Varying the interface of a minibinder against a RelE/ParE family toxin

The surface covered by the binder was a lysine-rich patch of strands and loops on a bacterial toxin of the RelE/ParE family, part of a type II toxin-antitoxin system. The binder was a helical protein of 93 residues. All structures and effects on binding came from computer prediction, and none was measured.

The target sequence was: MEKNIILENNLYLEKFFSHLKIDKELVYKIICENTKTFIYQTPHKIKQVKDCKYKNKTIYEYKLKLPKQAYRLAYIFDGDDIRIFYISKTLIKADFTKEIAKVV

The starting binder was: GLAEELRRILEDPSLDPEEKGDRIADALARVVGQGPLTEREQEEAKDSFEDVLMEMNSKEFRALKRALRRSYGRLPASDQPAFRQFLDVIESQ

Modelled complex:
């Protein structure tokens, strides 16, 4: 039984979606498909964000590929949900960690 | 393949950041120089490059940026469009 994938309703995800030139429903479907693929087929490509937690949960991140560029996507396991709370074009790990620290 | 080669360069403890940058740039230049890449091959190379960027520290990242700029300027004009995809990724950061 697959977990529910939820995009959190927050200002950071709103900003991410507001800058996309691609249909939001298509991006949502890509996010859901990629999240399932990474978790169930290629978990070695998922990394942890060290030294901070979101809602007292370990933060995981993976590379989200969209037509124009790649992003880092951060999520937590929240009961039966996979809760995505942040997406950024920042690929540099140290900079992404600083961004996450502002969100948590 | 390319993904494995790039990872070996990044993880090689004998290489400093400048050497890693030079070796990665050389590998990318070799791949684009071997002939026209299909769209799939180009996307696979870009994917491998992105994966390596995501594991770099700041010194390695800056060194790689410099190395890619040097390599781009030295490439034949026919190879520059394919190589530019790597520059576009790193310049967007």

The binder's third helix supplied most of the starting contacts, joined by its fourth helix and its terminal residue, Gln93. Every mutation below was made in the binder, and each variant was built on, and compared with, the best design so far.

The first variant combined p.Met54Trp and p.Ala82Tyr. Met54, in the third helix, lay against the target's Lys63, Arg72 and Leu91 and shared a backbone hydrogen bond with Arg72, while Ala82, in the fifth, had no consistent partner. The pair was predicted to bind far worse, and no reliable arrangement of the complex emerged. Tryptophan may have been too bulky, but its effect could not be separated from the tyrosine's.

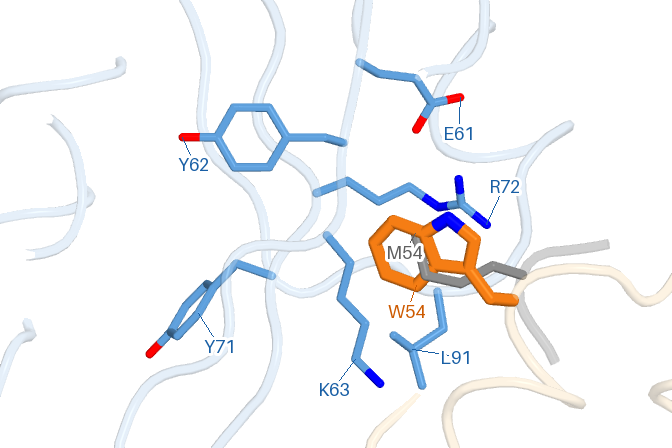
The p.Met54Trp site near target Lys63, Arg72 and Leu91, with the old side chain in gray, the new one in orange and target residues in blue. Here and below, any dashes link polar atoms that lie close in one sampled model; the text follows the consensus of the predictions, so the two can differ.

The mutation p.Glu50Lys reversed the charge of a third-helix residue that formed salt bridges with target Lys63 and Lys65. It was predicted to destabilize the complex severely, and the binder's position became uncertain. A lysine facing other lysines probably turned attraction into repulsion.

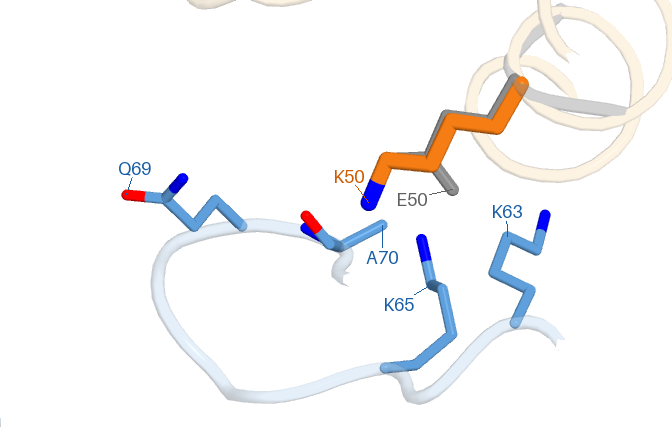
The p.Glu50Lys variant laid onto the earlier pose, near target Lys63 and Lys65.

Earlier in that helix, p.Glu43Asp shortened a side chain that paired with target Lys65. This variant was predicted to bind better and became the best design so far. Asp43 made no lasting contact, but the binder's Asp47 now rested against Lys65. The shorter side chain may have let the helix settle differently, although the contacts did not clearly explain the gain.

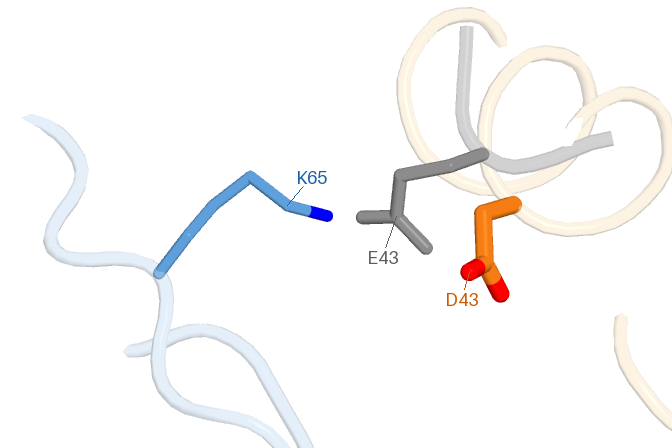
The p.Glu43Asp site with target Lys65.

Next, p.Glu55Asn replaced a third-helix glutamate that, in this design, only grazed target Lys47. Predicted affinity was lower. Asn55 had no regular partner, and losing a negative charge near a positive surface may have mattered even without close contact.

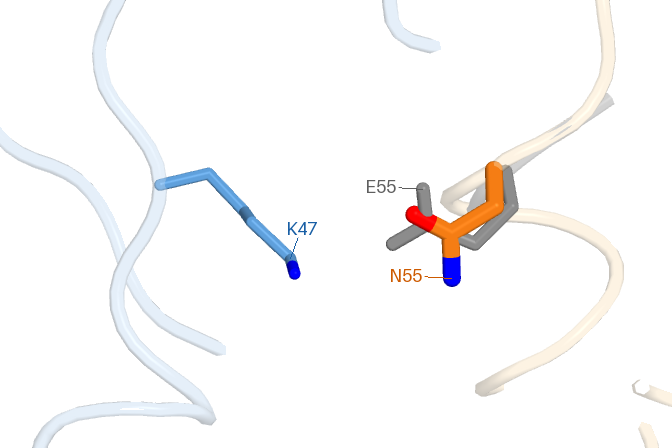
The p.Glu55Asn site with target Lys47.

The mutations p.Leu53Val and p.Ser58Arg came together. Leu53, in the third helix, brushed target Leu91, and Ser58, in the fourth, brushed target Ala94. The pair was predicted to boost binding, and both joined Asp43 in the best design so far. Val53 lightly touched target Leu91 and Ile92, while Arg58 formed a salt bridge with target Asp95. Some packing disappeared elsewhere, including that of binder Asp47 on Lys65. The new charge pair offered a plausible reason for the gain, though this variant could not divide the credit.

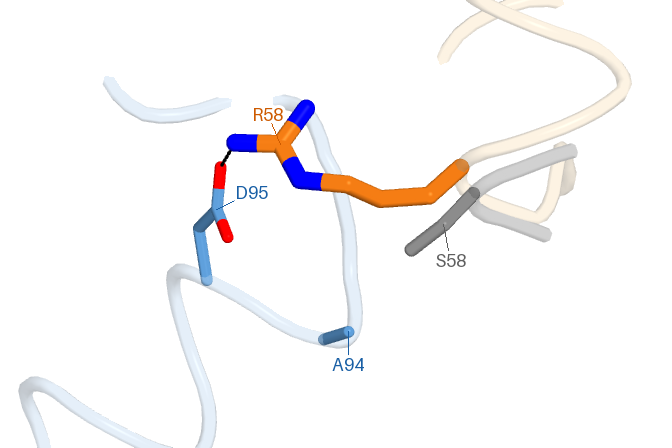
The p.Ser58Arg site with target Ala94 and Asp95.

Another variant joined p.Asp51Gln with p.Gln93Ile. Asp51, in the third helix, formed a salt bridge with target Lys63. Gln93 hydrogen-bonded to the backbone of target Lys89, Leu91 and Ile92 and lay against Thr90 and Leu91. Predicted affinity was much lower, with no dependable binding geometry. Losing the charge, the terminal amide side chain or both could have been responsible.

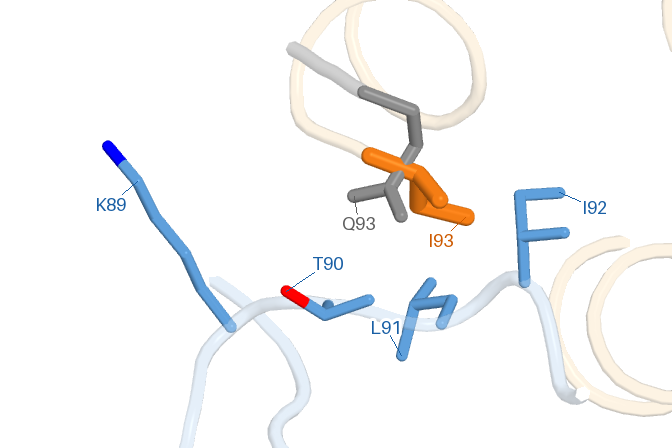
The p.Gln93Ile site laid onto the earlier pose, beside target Lys89 through Ile92.

With p.Glu55Ile, a branched hydrocarbon replaced the glutamate, which by now formed a salt bridge with target Lys93. The change was predicted to diminish binding sharply. Ile55 found no stable contact. As with asparagine, the likely cost was the missing negative charge.

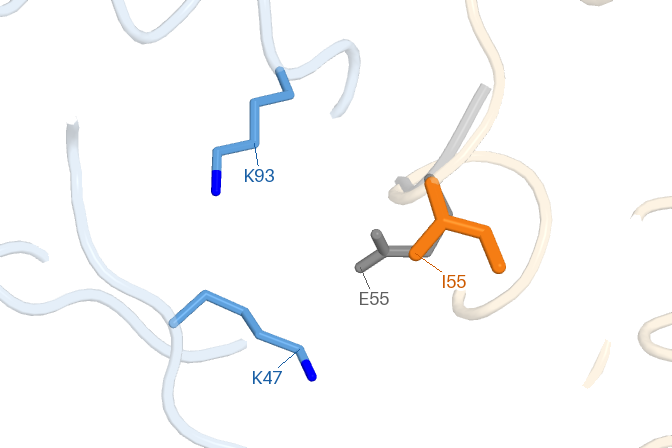
The p.Glu55Ile site with target Lys47 and Lys93.

The mutation p.Asp47Gln neutralized a third-helix residue linked to target Lys63 by a salt bridge and a backbone hydrogen bond. The variant was predicted to bind much worse. Gln47 kept the hydrogen bond and leaned on target Lys65, but its salt bridge was gone, as were those from binder Glu50 to Lys65 and binder Glu55 to target Lys93. In this pose, the charge pairs seemed to depend on one another.

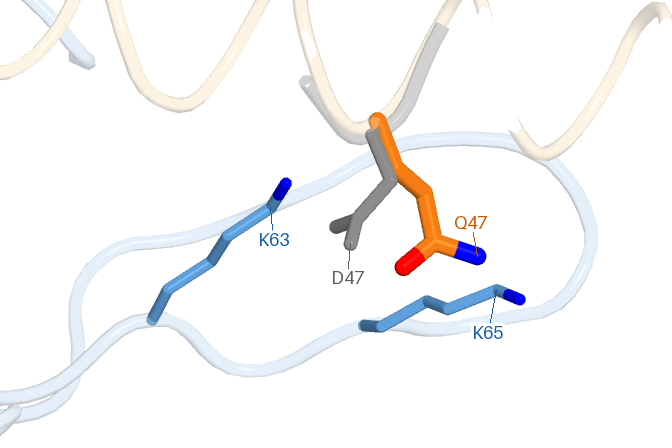
The p.Asp47Gln site with target Lys63 and Lys65.

In the next variant, p.Glu50Asp shortened the acid spanning target Lys63 and Lys65, and p.Gln93Arg lengthened the residue bonded to the target's Lys89 to Ile92 loop. Together they were predicted to destabilize the complex greatly, and the binder could not be placed with confidence. Aspartate may have lacked reach, or arginine may have suited the loop poorly.

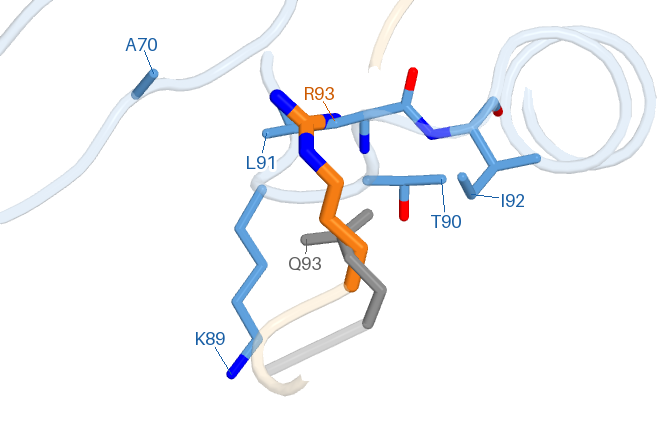
The p.Gln93Arg site laid onto the earlier pose, near target Ala70 and Lys89 through Ile92.

In the fourth helix, p.Phe61Ile replaced an aromatic ring that rested on target Ile92. Predicted affinity was far lower. Ile61 still touched Ile92, so the contacts alone did not explain the loss. A branched side chain perhaps covered it less well than a flat ring.

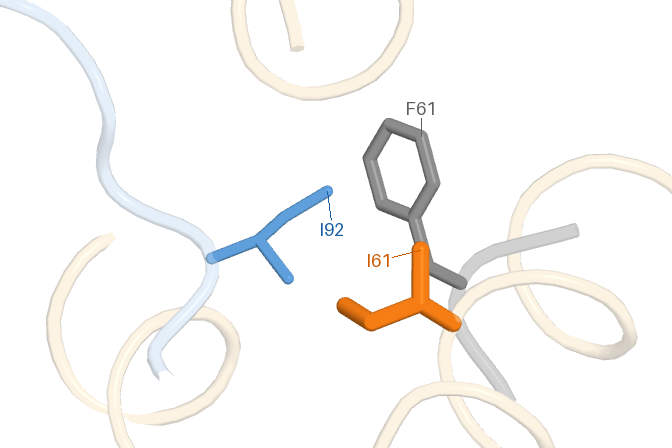
The p.Phe61Ile site with target Ile92.

The mutation p.Met54Leu altered the side chain nestled among target Lys63, Arg72 and Leu91. It was predicted to diminish binding strongly. Leu54 retained those partners and the backbone hydrogen bond, but binder Glu55 lost its salt bridge to target Lys93. Methionine's flexible, unbranched chain may have fitted in a way that similarly sized leucine could not.

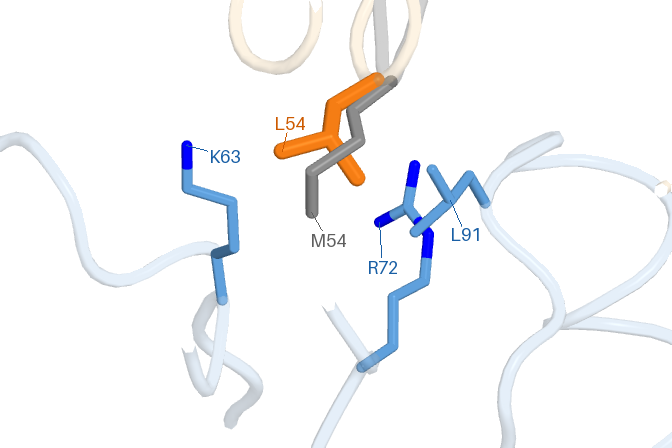
The p.Met54Leu site with target Lys63, Arg72 and Leu91.

Then p.Phe61Tyr added a hydroxyl to the ring on target Ile92, while p.Gln93Arg again replaced the glutamine bonded to the target loop. This combination was predicted to bind far worse. Tyr61 stayed on Ile92. Arg93 bonded to the backbone of target Ala70 and Lys89 and touched Leu91, but lacked glutamine's hydrogen bonds to Leu91 and Ile92. That rearrangement may have been costly, though the hydroxyl could also have contributed.

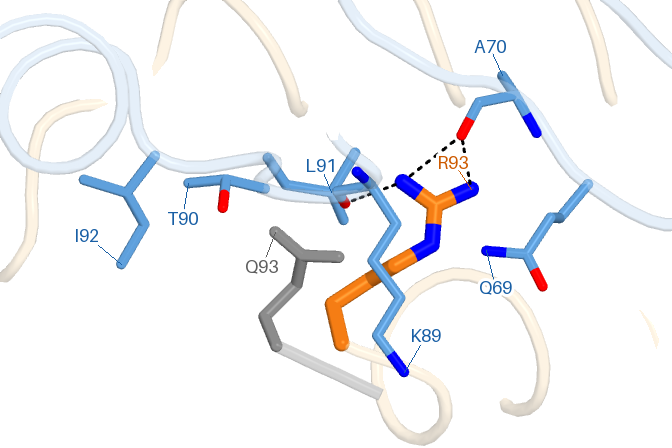
The p.Gln93Arg site with target Ala70 and Lys89 through Ile92.

A further variant paired p.Glu50Asp with p.Arg58Ala, changing the partner of target Lys63 and Lys65 and the partner of target Asp95. It was predicted to bind worse. Asp50 lay against target Ala70 and Leu91 instead of bridging the lysines, and Ala58 made no sustained contact. Binder Asp43 and Asp47 picked up Lys65, while Glu55 let go of target Lys93. Aspartate seemed too short to do glutamate's job, but either mutation could have caused the decline.

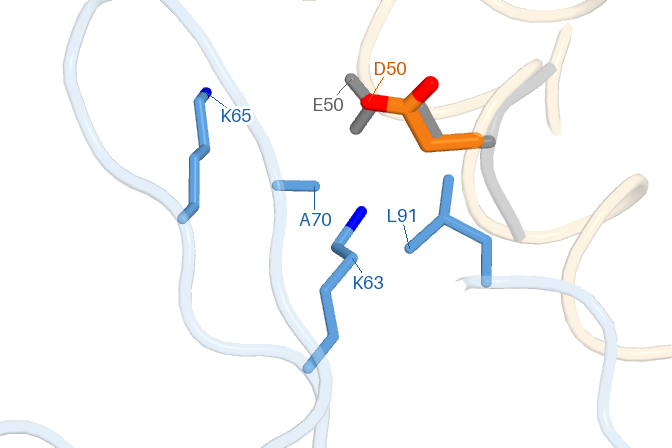
The p.Glu50Asp site with target Lys63, Lys65, Ala70 and Leu91.

On its own, p.Arg58Met exchanged the arginine paired with target Asp95 for a long, uncharged side chain. Predicted affinity was lower. Met58 only skimmed target Ile92 and Asp95, and extra packing by binder Asp47 and Gln93 did not compensate. This suggested that arginine's charge mattered beyond its length.

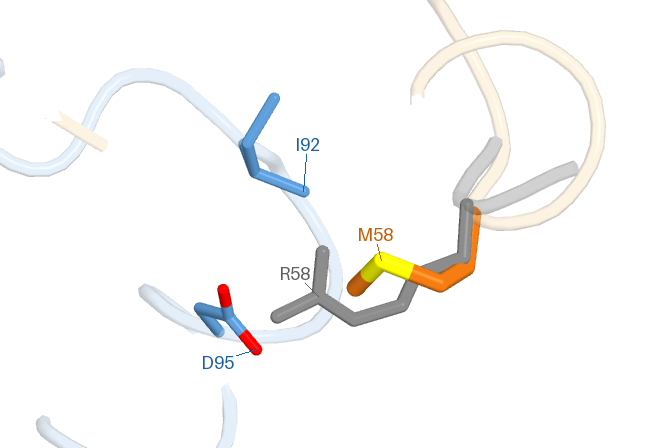
The p.Arg58Met site with target Ile92 and Asp95.

With p.Met54Phe, a ring took methionine's place against target Lys63, Arg72 and Leu91. It was predicted to destabilize the complex. Phe54 kept the old contacts and added target Ala70 and Tyr71, and nearby binder residues gained packing too. The wider contact did not account for the decline, but a rigid ring may have fitted less comfortably than methionine.

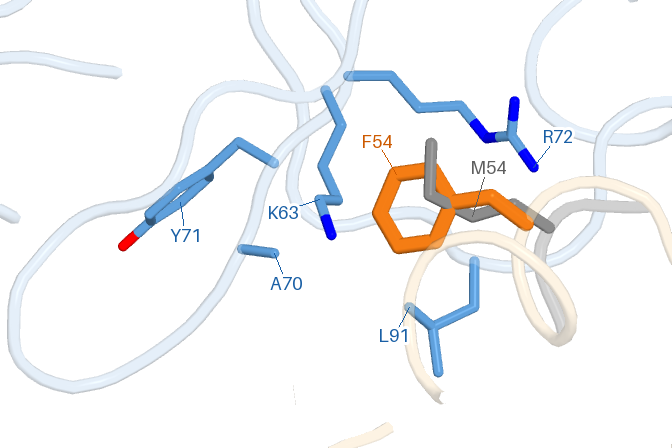
The p.Met54Phe site with target Lys63, Ala70, Tyr71, Arg72 and Leu91.

The mutation p.Gln93Leu, made alone, removed the amide from the residue hydrogen-bonded to the backbone of target Lys89, Leu91 and Ile92. It was predicted to bind far worse, leaving no trustworthy pose. Leucine's side chain cannot form hydrogen bonds, so glutamine probably served as a polar anchor, consistent with the isoleucine and arginine variants.

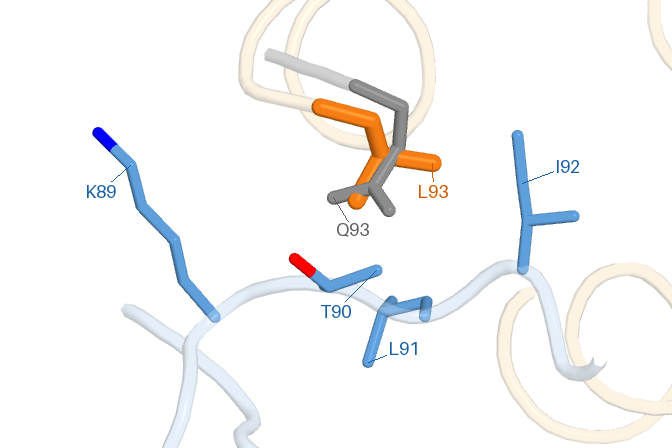
The p.Gln93Leu site with target Lys89 through Ile92.

The mutation p.Asp47Leu put a hydrophobic residue in place of an aspartate paired with target Lys63. Predicted affinity was essentially unchanged, and the mutation was not kept. The binder shifted, with Leu47 against target Gln69 and Ala70, and binder Glu39 and Asp43 forming salt bridges with target Lys68. Binder Glu50 and Glu55 lost theirs. Unlike glutamine, leucine apparently supported an alternative pose whose new contacts offset the losses.

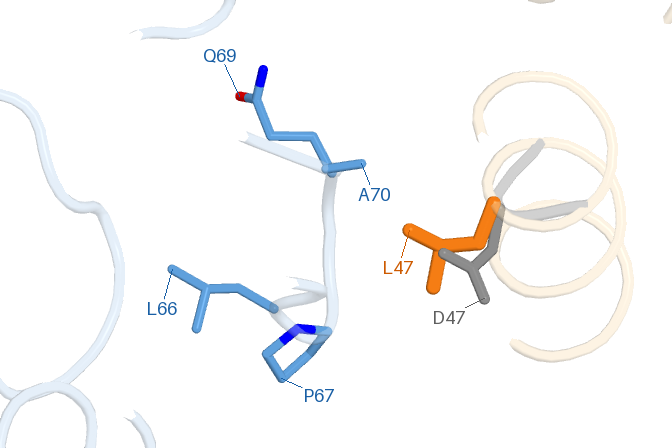
The p.Asp47Leu site near target Gln69 and Ala70, with the old binder laid onto the new pose.

The best design overall carried p.Glu43Asp, p.Leu53Val and p.Ser58Arg. It was predicted to bind far better than the starting binder, with a confidently modelled interface.

Its sequence was: GLAEELRRILEDPSLDPEEKGDRIADALARVVGQGPLTEREQDEAKDSFEDVVMEMNRKEFRALKRALRRSYGRLPASDQPAFRQFLDVIESQ

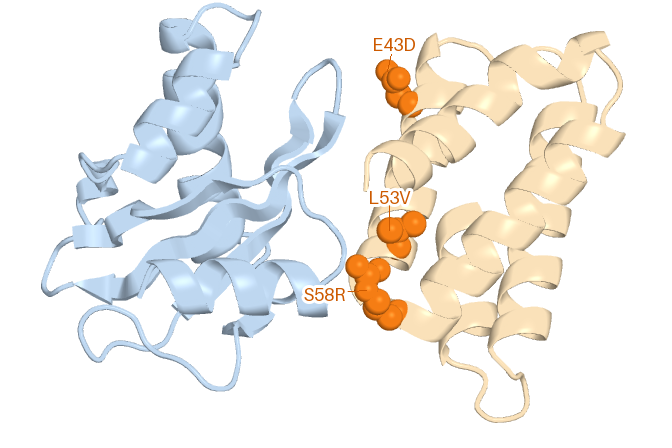
The final complex, with the target in pale blue, the binder in pale orange and the side chains that differ from the start as orange spheres.

Against this target, the predictions favored acidic binder residues facing the lysines: Asp47 and Asp51 at Lys63, Glu50 reaching Lys63 and Lys65, and Glu55 at Lys93. Asp51 was never changed alone, and Asp47 could give way to leucine only with a shift in pose. They also favored the shorter acid at binder position 43 and a positive Arg58 opposite target Asp95. Packing was best served by flexible Met54 against target Lys63, Arg72 and Leu91 and by aromatic Phe61 on target Ile92, with the binder's Gln93 hydrogen-bonding to the loop backbone. The predictions argued against reversing the charge at binder position 50, removing it at 55 or 58, branched or bulky replacements at 54, isoleucine at 61, and hydrophobic residues at 93.